Designing an antibody Fv against a gammaproteobacterial ferredoxin

The binder covers a largely helical surface of a ferredoxin from Gammaproteobacteria, together with a short adjoining loop. Arginines and acidic side chains crowd this surface, with a few nonpolar residues among them.

Target sequence: MTHHSAEHRSPEMNECIDNCTRCHAICLETISYCLSKGGKHAEPSHIALMSVCADICATSADAMLRGAEVHQYTCGACAEVCRKCADHCASMGEDAEMQRCADICRRCADTCARMAA

Starting Fv: VH: DVKLQESGGGSVKLGGSLKLSCVVSGFTFSGSVMSWVRQTPEKRLELVAVINPNGDTTYYPDNVKGRFTISRDNAENTLYLQMSSLKSEDTALYYCARRRDGYLEIDYWGQGTSVTVSS VL: DIQLTQSPASLAVSLGQRATISCRASQSVTNSVENYLHWYQHKPGQPPKLLIKYASELQSGVPARFSGSGSGTDFTLNIHPVEEEDTATYYCQHVYSNPRTFGGGTKLEIK

In silico complex, binder last:
């Protein structure tokens, strides 16, 4: 028996789930890169921000997937955290790993902001 | 409406210098990552310089590093490319290009300004 | 550096038919989260225009007859049905790493 819950969610919510999932993954991978690079990339506040970003993205995706009808709150928090994370990653220079992280965080923040409205 | 207008192109001798300008309107210039992309006579496209919104971080590929300098004046909505030690392979049509900060795609291009390097 | 090889270098397609343009990367431009490949259209006398981002996502205002697909090292731009205004040179670009290189271009003519 096949379950088709994705077909009952709006395309906009499905996009947001996808972006949250991607942002969670890239934040975890980027933390490892930053710790290996050292210096300003490994600053505790930067690592903490990315860690919180990874966690709130996973929580936001989970809330939407479960249909818990609390997404306006989790997506609201996710939008703000991802925006701050994207700003910080973008400010670290033209380093490809940081720019890819900023890109996904920007897209996740955009879709989360729409879901929170 | 978004507009990017390049100027300052022309003919220059081998080893010479030239400064290109790009005046923009229709978007928040100080919030954008700006680039120069050139099209060679063989119709190849090459990214030659990138500058972040506040101007303190730049990127150059190896073949122009040390010879080209990208800069910006956010008060005048103007992007610059200072080219020096010019070589014949620098002959190209030079485009001003924009992307939003933190995004990866170029979403606006100018019409280009032509640079010819001759012996 | 990642090199992008486009094929064919040029093609002529009858009005209403399908044009297929290939872009091959020398190493993967895809990671666990995205395909970092964009397509641009360059018509003579006009600035280049973004068509497709992330291999398959149409830019706003681009007609649905344009589509993109692929991942890893192999990517395709399709135009169906081809219309007269599609006469242009088409470029792929990767944005995975620096330098962010372009393919050599594919010139499309409508016959």

The structures and binding effects described here are all computed, not measured. Binder residues are marked heavy or light, and numbering runs sequentially along each chain, following no antibody scheme. The starting Fv is the current lead until a mutant improves on it.

How does the light Y54R mutant fare against the target compared with the current lead?

Prediction: It fares far worse. In CDR-L2, light Y54 hydrogen-bonds to target D103 and rests against both it and target R107. Arginine might suit the aspartate, but it removes the ring and may repel target R107. The mutant cannot be placed reliably on the target, so this is an inference.

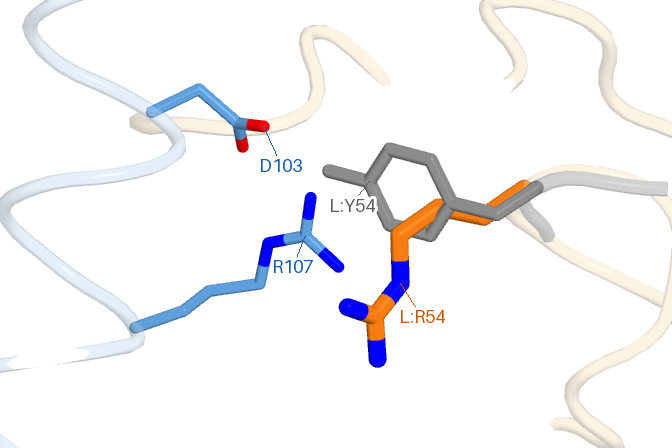
Light Y54R overlaid on the lead's pose, with the old side chain gray, the new one orange, and target D103 and R107 blue. Throughout, dashed lines are the polar contacts of just the one model drawn; the text follows the consensus of the predictions, so the two can differ.

What's the binding verdict on heavy L104I?

Prediction: Unfavorable, with much weaker binding. Heavy L104 in CDR-H3 lies against target Q99, R100 and D103. Isoleucine branches closer to the backbone and may fit this spot poorly, though there is no dependable structure to confirm it.

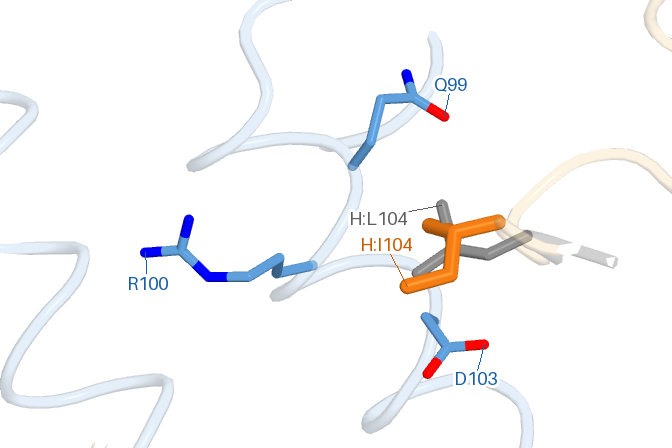
Heavy L104I beside target Q99, R100 and D103.

What verdict would you give light N31G, E34M and Y36E together?

Prediction: Unfavorable; binding goes down. In CDR-L1, light G31 gives up a glancing contact with target R100, while light E36 adds a salt bridge to it. Light M34 trades salt bridges with target R22 and R107 for packing against target I26 and I104. Heavy D101 also loses its bridge to target R106. The lost charge pairs may outweigh the gains, but no single mutation can be blamed.

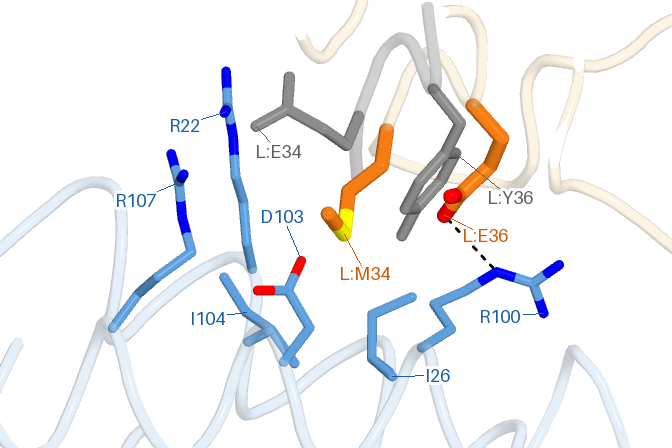
Light E34M and Y36E among target R22, I26, R100, I104 and R107.

Does a mutant with heavy D101F, heavy G102K and light S97D bind less or more avidly than the current lead?

Prediction: Far less avidly. In the lead, heavy D101 forms a salt bridge with target R106, heavy G102 makes a backbone-to-backbone hydrogen bond with target D103, and light S97 grazes target A96 and R100. The new contacts are uncertain, but bulkier side chains could disrupt the close approach of CDR-H3.

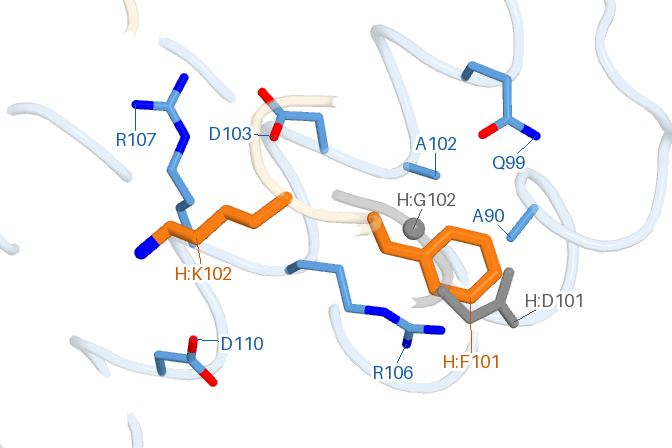
Heavy D101F and G102K overlaid on the lead's pose near target D103 and R106.

If light V33G went into the binder, would the complex be more or less stable?

Prediction: About equally stable, so the lead stays. Glycine loses valine's packing against target R22, I26 and I104 but keeps the backbone hydrogen bond to target R22. Neighbors in CDR-L1 may compensate: light N31 now hydrogen-bonds to target E29, and light S32 meets target I26.

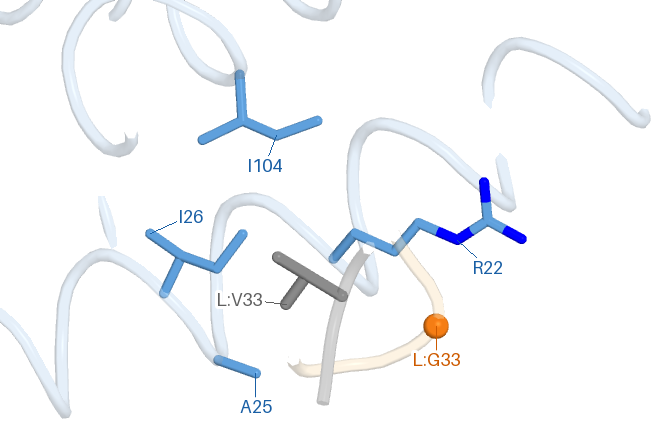
Light V33G with target R22, A25, I26 and I104.

After heavy V50T, light N31Y and light Y96W, does the binder bind more or less avidly?

Prediction: Far less avidly, it seems. Beforehand, heavy V50 touches target E94, while light Y96 presses against target R100 and light N31 only brushes it. Larger rings might crowd that arginine, but the mutant has no trustworthy bound model and the cause stays open.

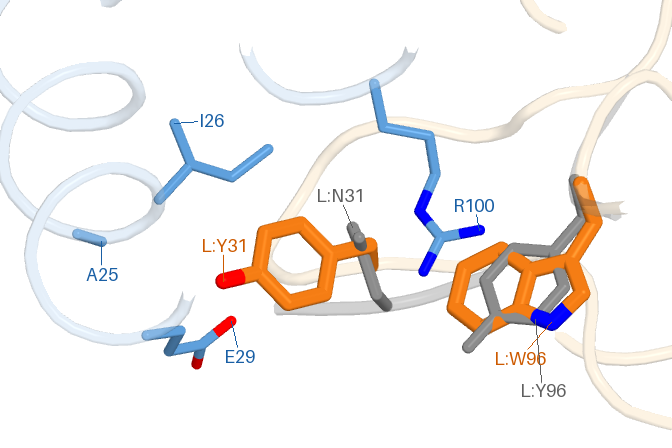
Light Y96W and N31Y overlaid on the lead's pose near target I26, E29 and R100.

How does light Y96L fare compared with the current lead?

Prediction: It fares far worse. Light Y96 in CDR-L3 holds target R100 through packing and a backbone hydrogen bond. Where leucine would sit is unclear, but it lacks the flat aromatic face that probably suits this arginine.

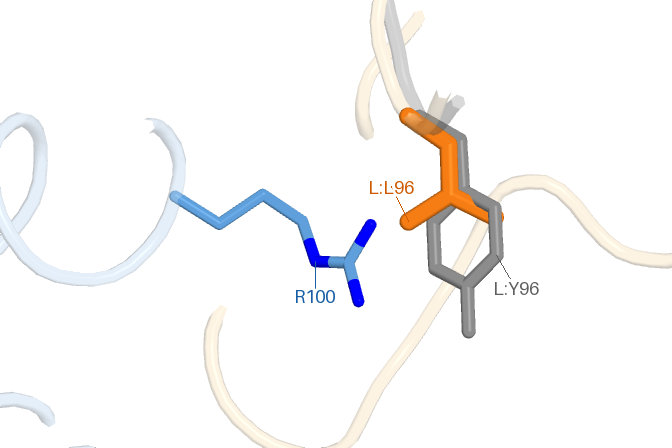
Light Y96L overlaid on the lead's pose beside target R100.

What's the binding verdict on heavy R99K, heavy G102A and light S32D?

Prediction: Unfavorable, with much weaker binding. In the lead, heavy R99 pairs with target E94 and hydrogen-bonds to target Q99, and light S32 hydrogen-bonds to target E29. Lysine may not reproduce arginine's contacts, alanine may crowd the backbone contact with target D103, and aspartate may repel target E29. Without a reliable structure, these remain possibilities.

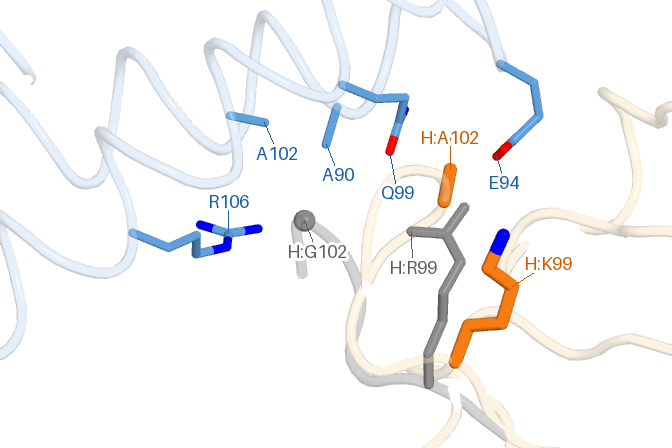
Heavy G102A and R99K overlaid on the lead's pose near target E94, Q99, A102 and R106.

What verdict would you give light S32N?

Prediction: Neutral; binding is about flat, and the lead stays. The hydrogen bond to target E29 fades to a faint touch, suggesting that it contributes little.

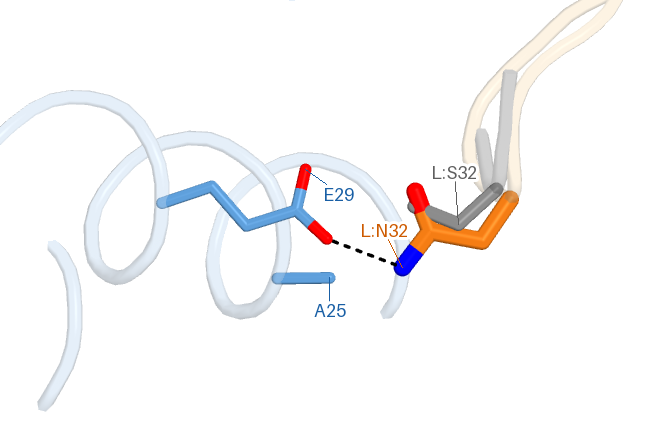
Light S32N beside target A25 and E29.

Does a mutant with heavy R100K, heavy Y103R and light N35S bind less or more avidly than the current lead?

Prediction: Far less avidly. Heavy Y103 lies against target R106 and hydrogen-bonds to target D110. Heavy R100 and light N35 make no lasting target contact, though they may support loop shape. The mutant's placement is uncertain, and the mutations' effects cannot be separated.

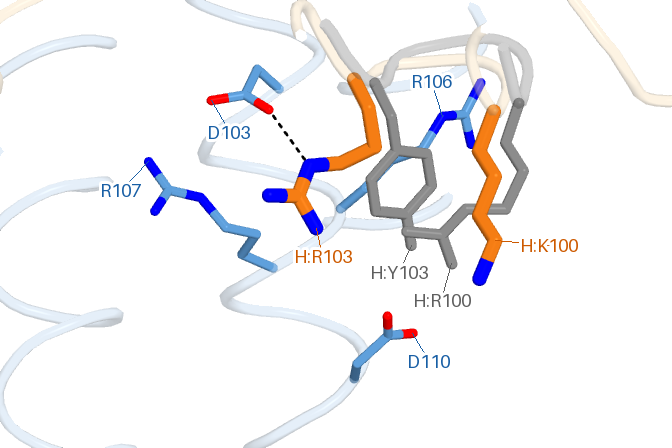
Heavy Y103R and R100K with target D103, R106, R107 and D110.

With heavy Y59F, heavy G102E and light Y36E, would the complex be more or less stable?

Prediction: Much less stable. The original residues meet target E94, D103 and R100, respectively, and no convincing arrangement emerges for their replacements. Glutamate at heavy 102 is a plausible burden, bringing bulk and negative charge near target D103, but it is not tested alone.

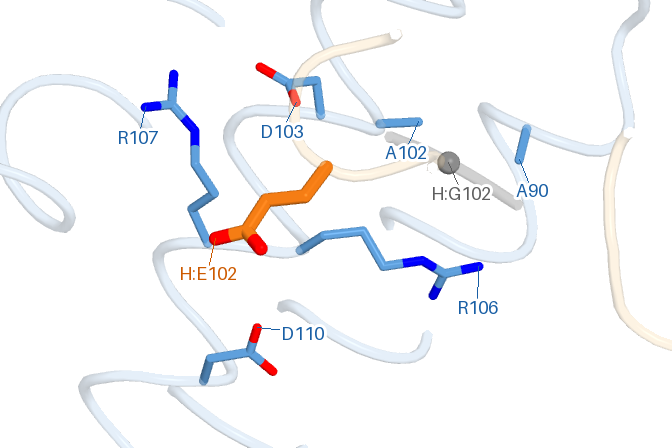
Heavy G102E overlaid on the lead's pose near target A102, D103 and R106.

After light S32Y, does the binder bind more or less avidly?

Prediction: More avidly, it seems, and this mutant becomes the current lead. Tyrosine drops the hydrogen bond to target E29 without finding a consistent partner. Light V33 also loses its hydrogen bond to target R22 and its contact with target I104. The contacts do not explain the gain.

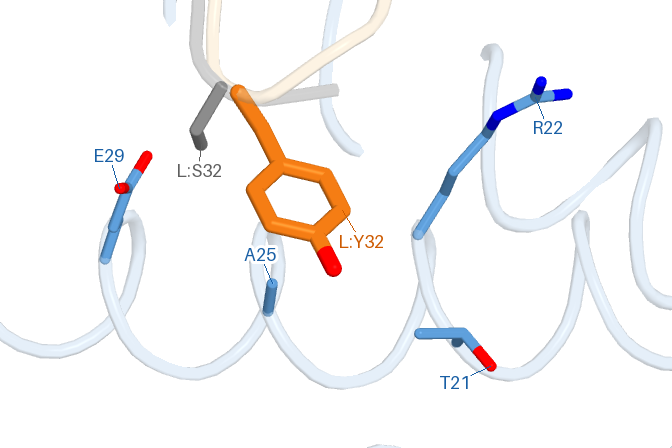
Light S32Y with target T21, R22, A25 and E29.

How does light Y54K fare compared with the current lead?

Prediction: It fares far worse. The tyrosine that meets target D103 and R107 is gone, and the new contacts cannot be assigned. As with arginine, losing the ring, adding positive charge, or both could be responsible.

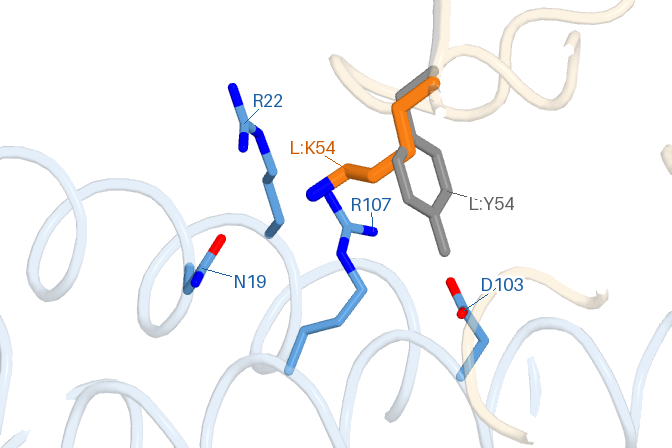
Light Y54K overlaid on the lead's pose near target R22, D103 and R107.

What's the binding verdict on light Y36W?

Prediction: Favorable, with stronger binding, so it joins light S32Y in the current lead. Tyrosine rests only against target R100, whereas tryptophan also reaches target D103 and I104. The broader ring probably covers this patch more fully. Light V33 regains target I104 and heavy Y103 reaches target R107, although heavy L104 loses its packing against target D103.

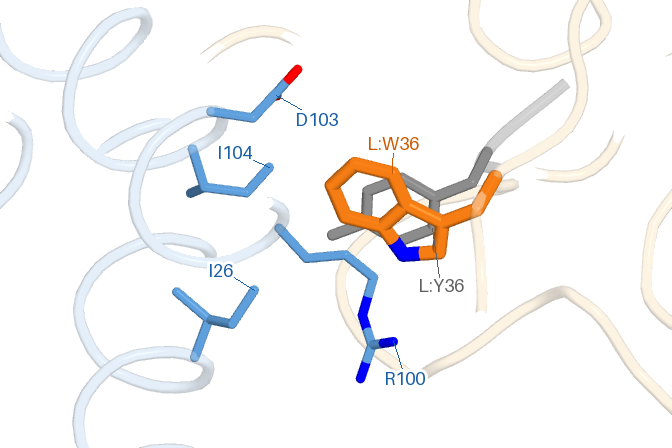
Light Y36W among target I26, R100, D103 and I104.

What verdict would you give heavy Y103R, light N31D and light Y32T together?

Prediction: Favorable; binding goes up, and all three are kept. Heavy R103 retains packing against target R106 and R107 and adds a salt bridge to target D103, despite the nearby positive charge of target R107. Light D31 turns a slight contact with target R100 into a salt bridge. Light T32 hydrogen-bonds to target E29, replacing a tyrosine that by now touches target A25. Heavy R100 gains a bridge to target D110, though it nears the like charge of target R106, and heavy D101 loses its bridge to that arginine. Better charge pairing overall may explain the gain. Heavy Y103R also appears in a much poorer mutant, so the credit belongs to the combination.

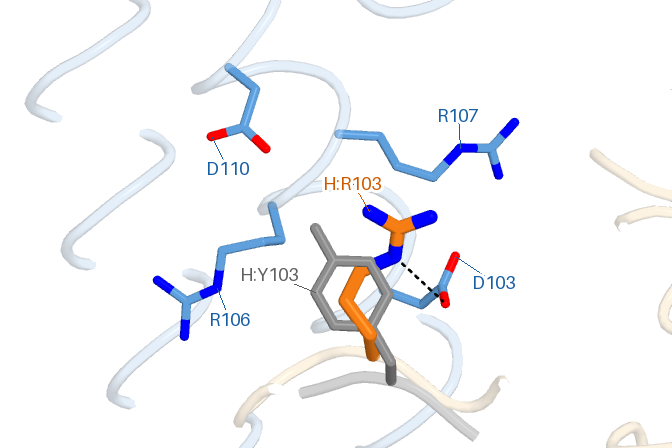
Heavy Y103R with target D103, R106, R107 and D110.

The best design carries heavy Y103R and light N31D, S32T and Y36W. It is predicted to bind far better than the start, with a confidently modelled interface.

Final Fv: VH: DVKLQESGGGSVKLGGSLKLSCVVSGFTFSGSVMSWVRQTPEKRLELVAVINPNGDTTYYPDNVKGRFTISRDNAENTLYLQMSSLKSEDTALYYCARRRDGRLEIDYWGQGTSVTVSS VL: DIQLTQSPASLAVSLGQRATISCRASQSVTDTVENWLHWYQHKPGQPPKLLIKYASELQSGVPARFSGSGSGTDFTLNIHPVEEEDTATYYCQHVYSNPRTFGGGTKLEIK

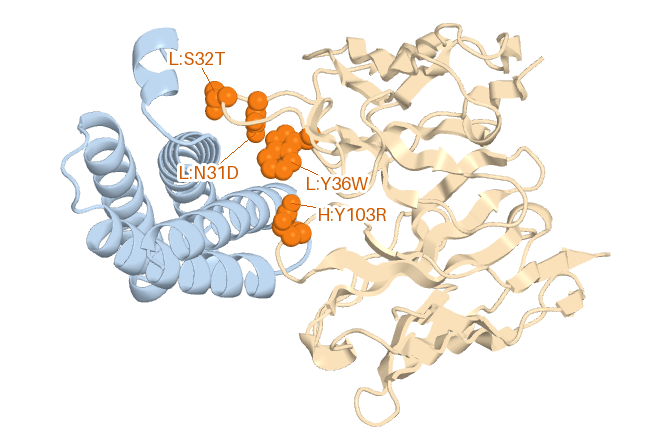
The whole final complex, with the target pale blue, the binder pale orange and side chains that differ from the start as orange spheres.

The predictions favor aromatic packing around target R100, D103, I104 and R107: tryptophan at light 36 and tyrosines at light 54 and 96, alongside leucine at heavy 104. Around them, the favored design pairs charges: heavy R99 and light R100 with target E94, heavy R103 with target D103, light D31 with target R100, and light E34 with target R22 and R107. None of these pairings is tested alone. Light 32 and 33 appear more tolerant of change.

The predictions argue against a positive side chain at light 54, leucine at light 96 and isoleucine at heavy 104. They also favor keeping glycine at heavy 102, although its replacements always come with other mutations.